# Designing a minibinder for an SCP2 domain-containing protein

The starting design is a 79-residue minibinder that lays two helices against an SCP2 domain-containing protein from Actinomycetes. All structures and binding outcomes here are computational predictions, with no laboratory measurement behind them.

Target sequence: MTPAVLRDLVNADEALVRRGRLVRGTVRIDVGGERWYLTIEQGRIAEAGTEVPGGAQTRLSLSAGQEEWDAFWEAEPRPGHHDLMALLRRRVLTVEGDTHLFMSHLRYIKDVLEKPRSVATRRIPS

Starting binder sequence: MSEAEEIINSKVAYVLTLEKTKKYLIKQIKELEKELEKAGGEEAELVKKEIKDKKEQLADVLELIEFVKKEIKELKEKQ

Structure prediction before any mutation:
């Protein structure tokens, strides 16, 4: 999973883009020691990468350990690993910056960050 | 100012931000309800879904407000 793949998954979902139409700004995601920068314009990810975008300040950062993101991105996450609010209550997700932006658009941000689940390998019961 | 007092002050500031978000979401829901009154057919169904999503976000904000307030109370009792 890369920021560019995440961008393409989000932008292909027009219902999600519409839901986020009031969201603009750059969001940083800390993933396994790697920093992902997503520049959002009216719900569409205009730029996605691992380097700080030029001309824009990061409005919001979401940080968790790699193991928490791995669990969150499973196709069917376990309870307590499935929802950003659960990660916040367990204190394994740190939100810094414009927390008003985060909480005002929590469902949009959650659905963006859940997109890696759509390409996750499902466990096959034997 | 002690480290504990700094943490408490930071959490109080966070609660104030969450209260601002609560007011914003209430306003957005009211605006969407006005749009619903004028909407028909498929547009009305889209607006209803947005209202549902905003109400769920509001519920999440309310839970977080109570959670952080509890943390503040616990930290003050330890001082």
């Amino acid at each position: 999973m890369t920021p560019a793949v995440l961008r393409d998954l989000v932008n292909a979902d027009e219902a999600l883009v519409r839901r986020g139409r009031l969201v603009r700004g750059t969001v940083r995601i800390d993933v396994g020691g790697e920093r992902w920068y997503l520049t959002i314009e009216q719900g569409r990810i205009a730029e996605a990468g691992t380097e700080v975008p030029g001309g824009a300040q990061t409005r919001l950062s979401l940080s968790a350990g790699q193991e928490e993101w791995d669990a969150f991105w499973e196709a069917e996450p376990r309870p307590g690993h499935h929802d950003l609010m659960a990660l916040l209550r367990r204190r394994v997700l740190t939100v810094e910056g414009d927390t008003h932006l985060f909480m005002s658009h929590l469902r949009y941000i959650k659905d963006v960050l859940e997109k890696p689940r759509s390409v996750a390998t499902r466990r096959i019961p034997s | 100012m002690s480290e504990a007092e700094e943490i408490i002050n930071s959490k109080v500031a966070y609660v104030l931000t969450l209260e601002k978000t609560k007011k914003y979401l209430i306003k957005q829901i009211k605006e969407l309800e006005k749009e619903l009154e004028k909407a028909g057919g498929e547009e009305a169904e889209l607006v209803k879904k947005e209202i549902k999503d905003k109400k769920e976000q509001l519920a999440d904000v309310l839970e977080l407000i109570e959670f952080v307030k509890k943390e503040i109370k616990e930290l003050k009792e330890k001082q």

Helix 1 of the binder, from Y14 to Y24, rests on the target's T99, H100, M103 and S104. Helix 2 runs across an arginine-rich surface, where binder residues E50, D53, E56, E63 and E71 form salt bridges with target residues R21, R19, R107, R89 and R91, respectively. Along the same helix, D60, V61 and L64 meet a nonpolar patch made of the target's M85, M103 and L106.

Each variant carries one substitution and is compared with the baseline, meaning the best design so far.

## 1. K20A

Binder K20, on helix 1, lies against the target's H100. The likely effect of shortening it to alanine is that binding gets weaker. The variant has no reliable pose, so its contacts cannot be read. Lysine's long hydrocarbon stem may cover the histidine in a way a methyl group cannot.

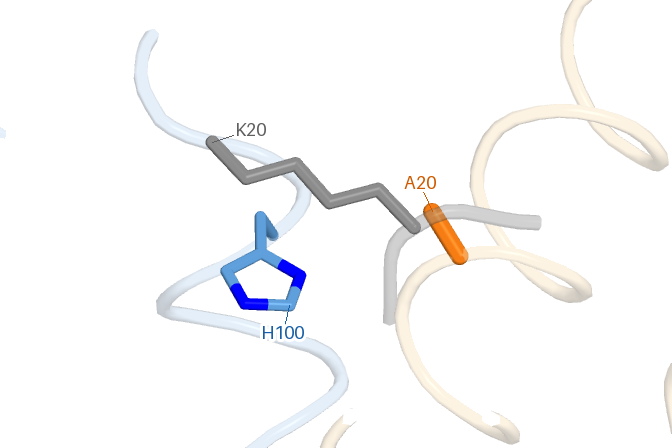
K20A beside target H100, with the old side chain in gray, the new one in orange and target residues in blue. Only one of the repeated predictions is pictured each time, with dashes for its possible hydrogen bonds; the description keeps to bonds found in a majority of the models.

## 2. E50W

Binder E50, on helix 2, forms a salt bridge with the target's R21. E50W weakens predicted binding, and the complex no longer settles into a clear arrangement. Tryptophan is neutral, so the lost charge pair is a plausible cause.

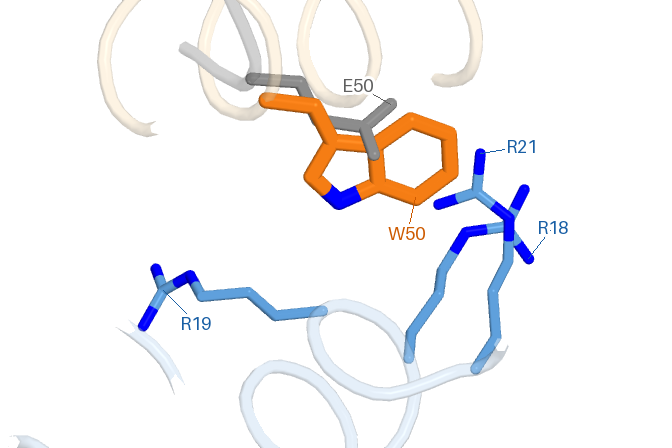
E50W with target R18, R19 and R21.

## 3. Y24T

The ring of binder Y24, on helix 1, rests on the target's H100 and S104. With Y24T in place, the binder is predicted to underperform the baseline. Its placement becomes uncertain. Threonine probably lacks the reach and broad face needed to cover both residues, and the starting design remains the baseline.

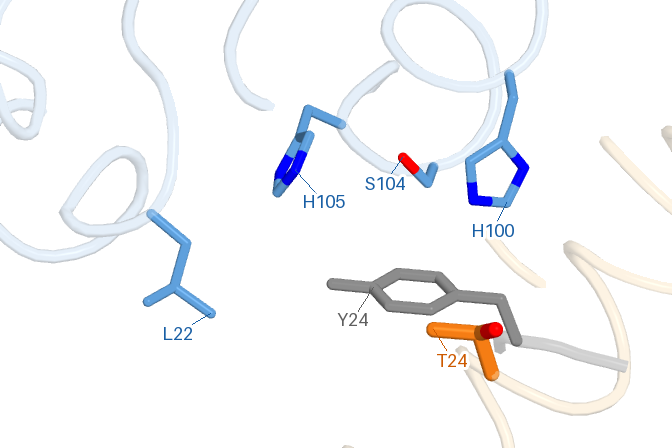
Y24T with target L22, H100, S104 and H105.

## 4. L46F

Binder L46, on helix 2, only grazes the target's R18. With L46F, the binder is predicted to grip the target better.

The phenylalanine lies against target R18 and R19. Elsewhere, binder E43 gains a salt bridge with R18, while binder D53 and Q57 pick up contacts with target R107 and L106, respectively. Aromatic rings pack well against arginine side chains, and this one may help seat the rest of the helix. L46F joins the baseline.

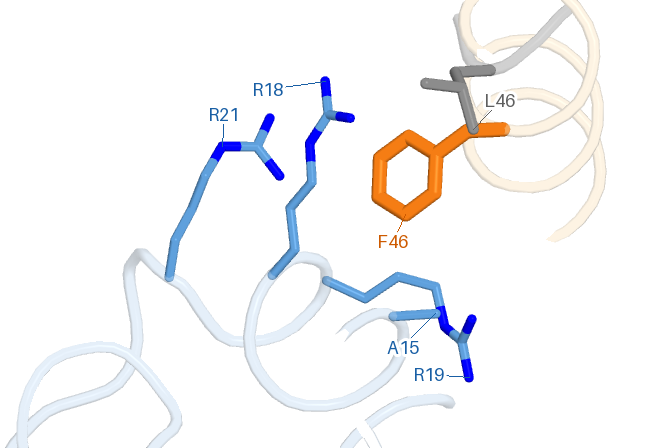
L46F with target A15, R18, R19 and R21.

## 5. F46Y

Binder F46 now sits against the target's R18 and R19, and tyrosine adds a hydroxyl to its ring. Under F46Y, predicted affinity goes down. The ring keeps R18 but loses R19, and binder K11 comes near the like charge of target R91. The hydroxyl may force a less favorable ring position. F46 stays.

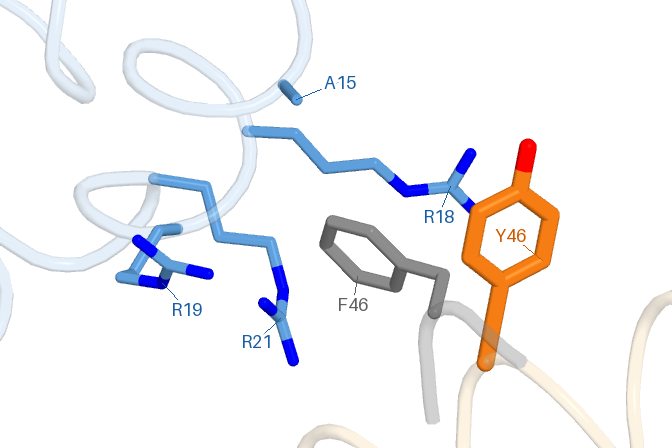
F46Y with target A15, R18, R19 and R21.

## 6. E43R

Binder E43, on helix 2, pairs with the target's R18. The likely effect of E43R is that binding gets much weaker. No dependable pose emerges. The substitution removes a salt bridge and brings positive charge toward an already positive surface, either of which could contribute.

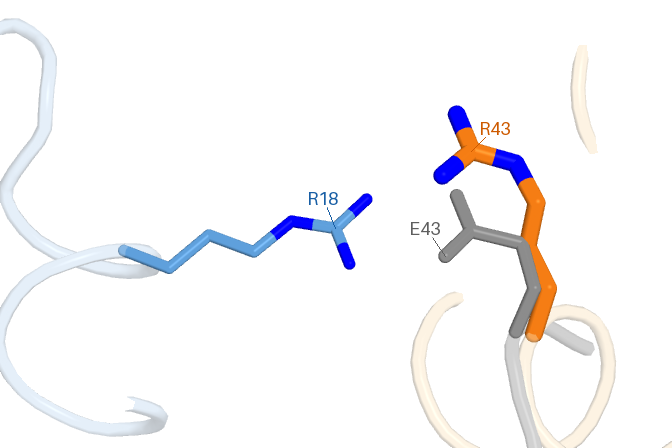
E43R near target R18, with the variant laid onto the earlier design's pose.

## 7. L25F

Binder L25, on helix 1, brushes the target's M103 and S104. L25F greatly weakens predicted binding, leaving the binder's position unresolved. A light contact does not necessarily mean spare room, and the larger, rigid ring may not fit here.

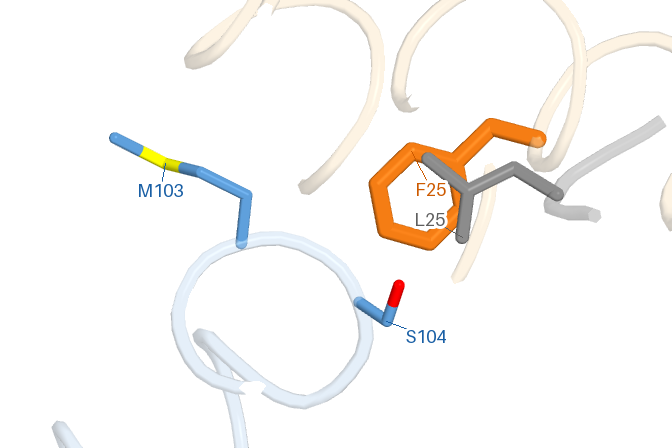
L25F with target M103 and S104.

## 8. L64K

Binder L64, on helix 2, nestles against the target's M103. With L64K in place, the binder is predicted to fall far short of the baseline. No trustworthy pose is found. Lysine would put a charge against a nonpolar patch, where it probably gives up contact with water and finds no acidic partner.

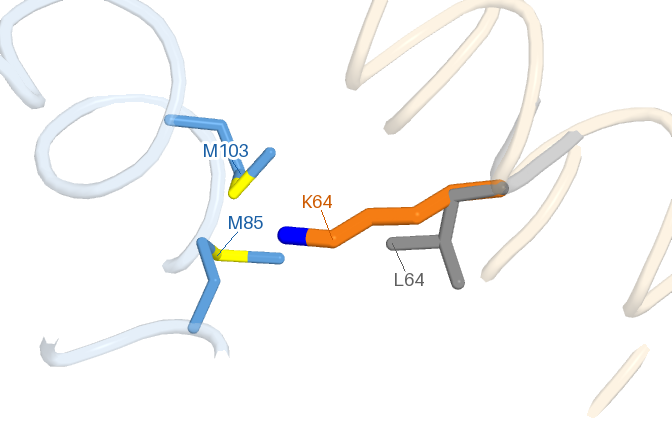
L64K near target M85 and M103, with the variant laid onto the earlier design's pose.

## 9. E50W

This substitution returns, now on the baseline containing F46, where binder E50 still pairs with the target's R21. With E50W, the binder is predicted to grip the target worse. This time a pose is available, and the tryptophan lies against target R19 and R21. That packing apparently does not repay the loss of the salt bridge, so E50 stays.

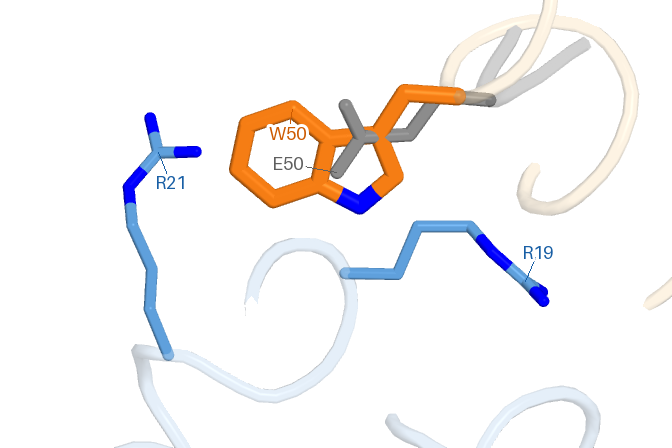
E50W with target R19 and R21.

## 10. E43S

Here binder E43, the partner of the target's R18, becomes a small, neutral serine. Under E43S, predicted affinity drops sharply, and the pose is again uncertain. Serine adds no positive charge, so repulsion cannot explain both substitutions at this position. Their common feature is the loss of the acidic group that pairs with R18.

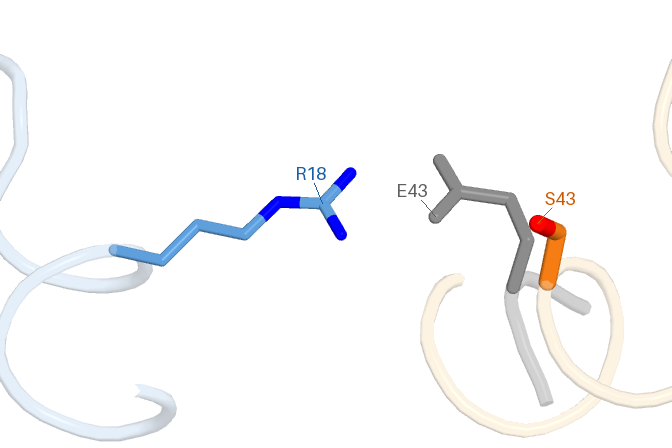
E43S near target R18, with the variant laid onto the earlier design's pose.

## 11. T21I

Binder T21, on helix 1, hydrogen-bonds to the target's H100 and fits against H100, M103 and S104. The likely effect of T21I is that binding gets much weaker. The variant cannot be placed with confidence. Isoleucine is branched like threonine but is larger and has no hydroxyl, so a lost hydrogen bond, crowding or both may be responsible.

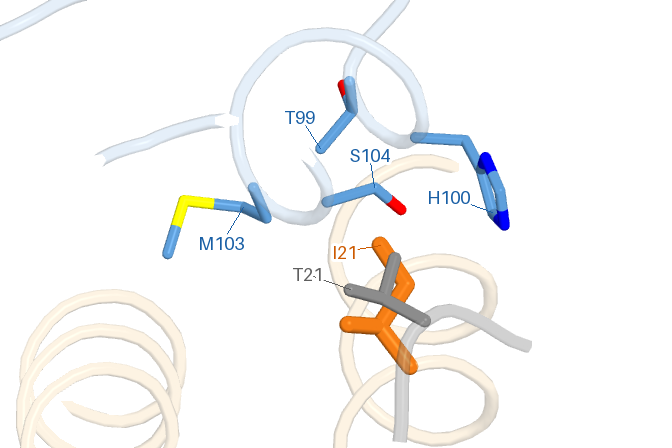
T21I with target T99, H100, M103 and S104.

## 12. D60E

In the current baseline, binder D60 on helix 2 makes only glancing contact with the target's M85, M103 and L106. D60E greatly improves predicted binding.

The glutamate lies along target M85 and L106 and forms a salt bridge with K110. Its extra methylene seems to supply both packing and reach. There are apparent costs: E60 approaches the acidic target D83, binder K11 nears target R91, and binder T17 loses contact with target H100. The gains evidently outweigh them, and D60E is carried forward.

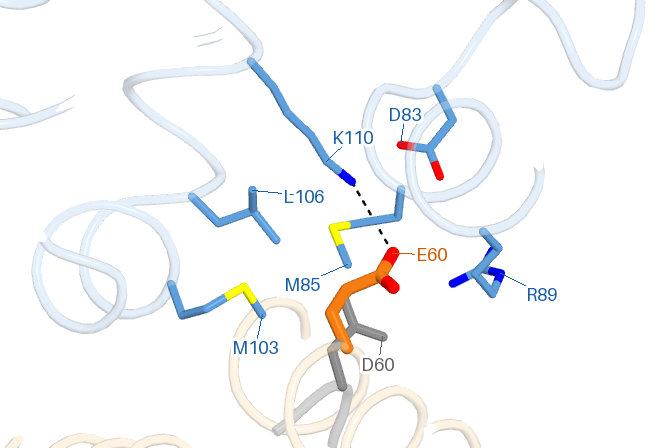
D60E with target D83, M85, R89, M103, L106 and K110.

## 13. E63K

Binder E63, on helix 2, now touches the target's R89 only lightly. With E63K in place, the binder is predicted to underperform the baseline. The lysine finds no lasting contact, and the salt bridge between binder E60 and target K110 disappears. Even a loosely engaged acid may help on this positive surface, and reversing its charge may disturb neighboring pairs. E63 stays.

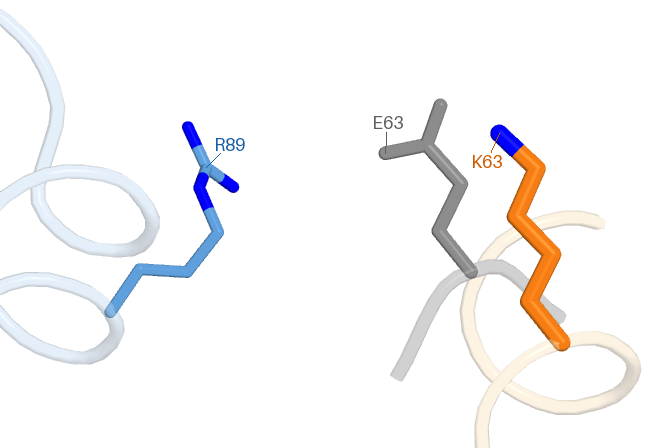
E63K near target R89.

## 14. V61T

Binder V61, on helix 2, rests against the target's M103. Threonine has nearly the same shape, with a hydroxyl in place of one methyl. With V61T, the binder is predicted to grip the target better. T61 only skims M103, so the contacts do not explain the gain. V61T enters the baseline.

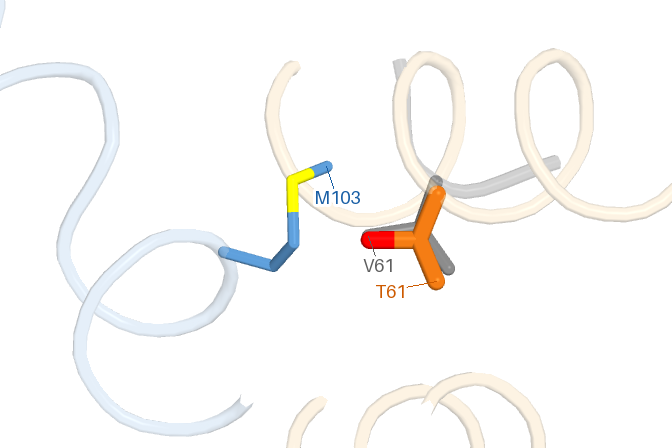
V61T beside target M103.

## 15. E60D

In this baseline, binder E60 lies on the target's M85 and L106, pairs with R89 and K110, and sits close to D83. Under E60D, predicted affinity goes down.

Aspartate keeps the nonpolar contacts but pairs with target R107 instead. Binder E56 also gains a bridge to R107, while binder T17 loses target T99. Since both acids touch M85 and L106 here, glutamate's advantage probably comes from reaching K110 and R89. E60 is retained.

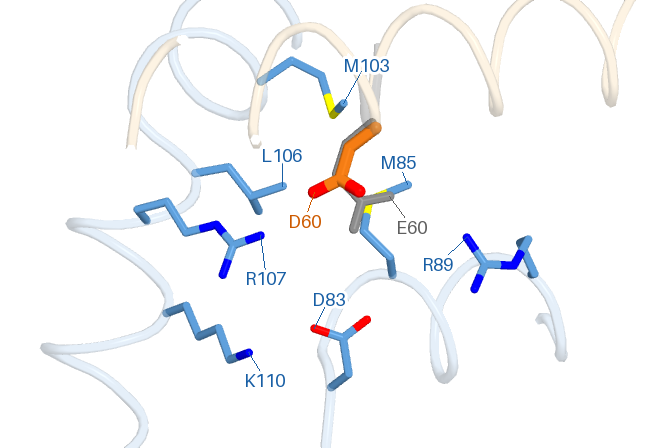
E60D with target D83, M85, R89, M103, L106, R107 and K110.

## 16. L25Y

Binder L25 now rests on the target's S104. The likely effect of L25Y is that binding gets much weaker.

The tyrosine packs against target M103 and S104 and hydrogen-bonds to their backbone, while binder T17 and K20 gain contact with target H100. On helix 2, however, F46 and D53 lose their hold on target R19, and K54 loses its hydrogen bond to the backbone of target S104. Taken with L25F, this suggests that a ring here shifts how the binder sits, at a cost that local contacts cannot recover.

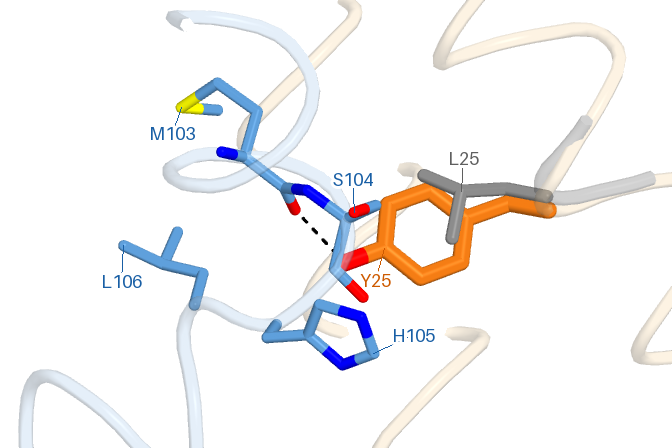
L25Y with target M103, S104, H105 and L106.

## 17. E43R

The charge reversal is repeated on the baseline that now includes E60 and T61, with binder E43 still bridging to the target's R18. E43R greatly weakens predicted binding.

The arginine makes no persistent target contact, and binder F46 loses target R19. Binder E63 gains a bridge to target R89 and binder K49 leaves the like charge of R19, but neither change appears to compensate. All the variants at position 43 point to the pairing with R18 as an anchor for this end of helix 2.

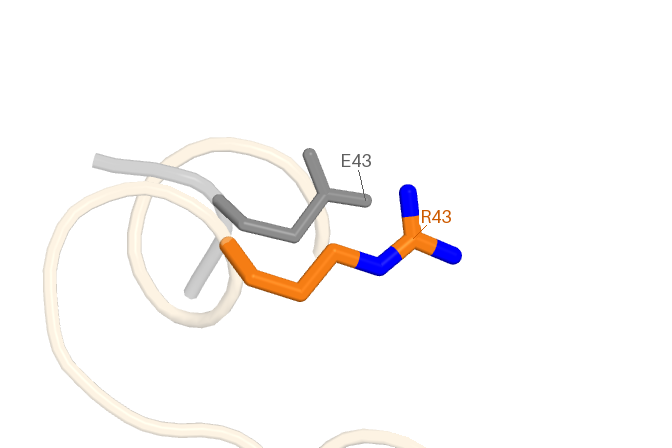
E43R with the old binder laid onto the new pose, and no target residue close enough to be drawn.

## 18. Y24M

Binder Y24 still covers the target's H100 and S104. With Y24M in place, the binder is predicted to fall well below the baseline.

Methionine keeps only H100. Binder T21 also loses target S104, and farther away the contacts of binder E43 and F46 with target R18 and R19, respectively, disappear. Neither threonine nor methionine replaces tyrosine, which suggests that its broad ring helps set the position of the whole binder.

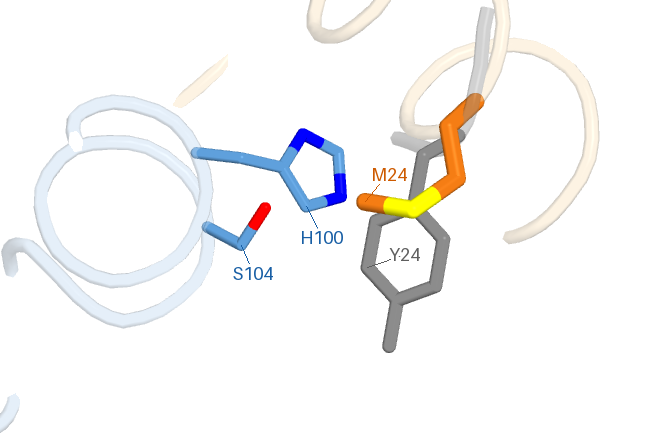
Y24M with target H100 and S104.

## 19. Q57A

Binder Q57, on helix 2, hydrogen-bonds to the backbone of the target's S104, L106 and R107 and lies against H105, L106 and R107. With Q57A, the binder is predicted to grip the target better.

Alanine makes only faint contact with target M103 and L106, and binder L64 loses M103. Meanwhile, binder E56 gains salt bridges with target R107 and K110, and binder E63 gains one with target R89. Removing the glutamine may let helix 2 settle where its acids pair more effectively, so even a well-connected residue can be worth replacing. Q57A is kept.

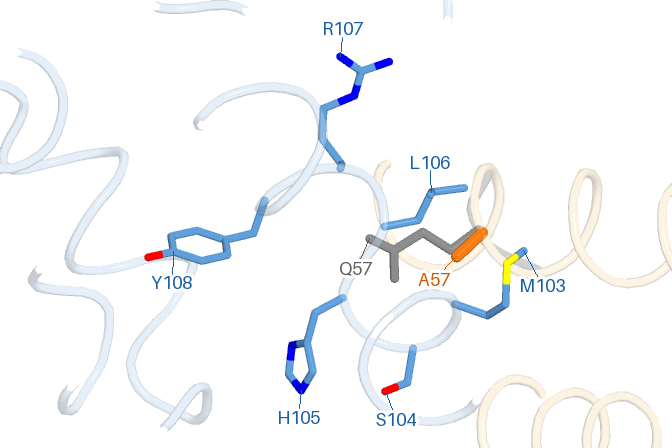
Q57A with target M103, S104, H105, L106, R107 and Y108.

## The final design

The best design combines L46F, Q57A, D60E and V61T, all on helix 2. It is predicted to bind far better than the starting design, and its interface is modelled with confidence.

Final binder sequence: MSEAEEIINSKVAYVLTLEKTKKYLIKQIKELEKELEKAGGEEAEFVKKEIKDKKEALAETLELIEFVKKEIKELKEKQ

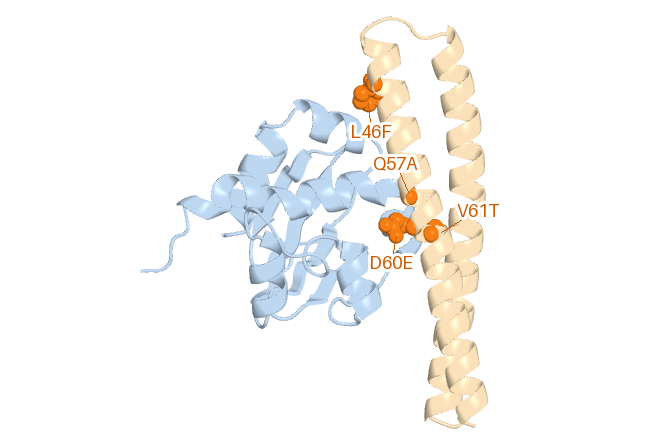
The final complex, with the target in pale blue, the binder in pale orange and side chains that differ from the start as orange spheres.

## What this target wants from a binder

The predictions favor an acidic helix 2 facing the target's positive surface. Binder E43 pairs with target R18, E50 with R21, and E60 with R89 and K110, with glutamate preferred over aspartate at position 60. Binder E63 also pairs with R89. D53, E56 and E71 add further salt bridges, though they were never varied.

Among these charges, the predictions favor phenylalanine at binder position 46, against the target's arginines, and nonpolar leucine over lysine at 64, beside the target's methionines. Small alanine is preferred to glutamine at 57, and threonine to valine at 61, the latter for no clear reason.

On helix 1, the favored residues are the original ones around the target's H100, M103 and S104: a long side chain at 20, a hydrogen-bonding threonine at 21, a tyrosine ring at 24 and leucine at 25.

The changes to avoid, by these predictions, are neutralizing the acids at binder positions 43 and 50, placing positive charge at 43, 63 or 64, trimming 20 or 24, and adding bulk at 21 or 25.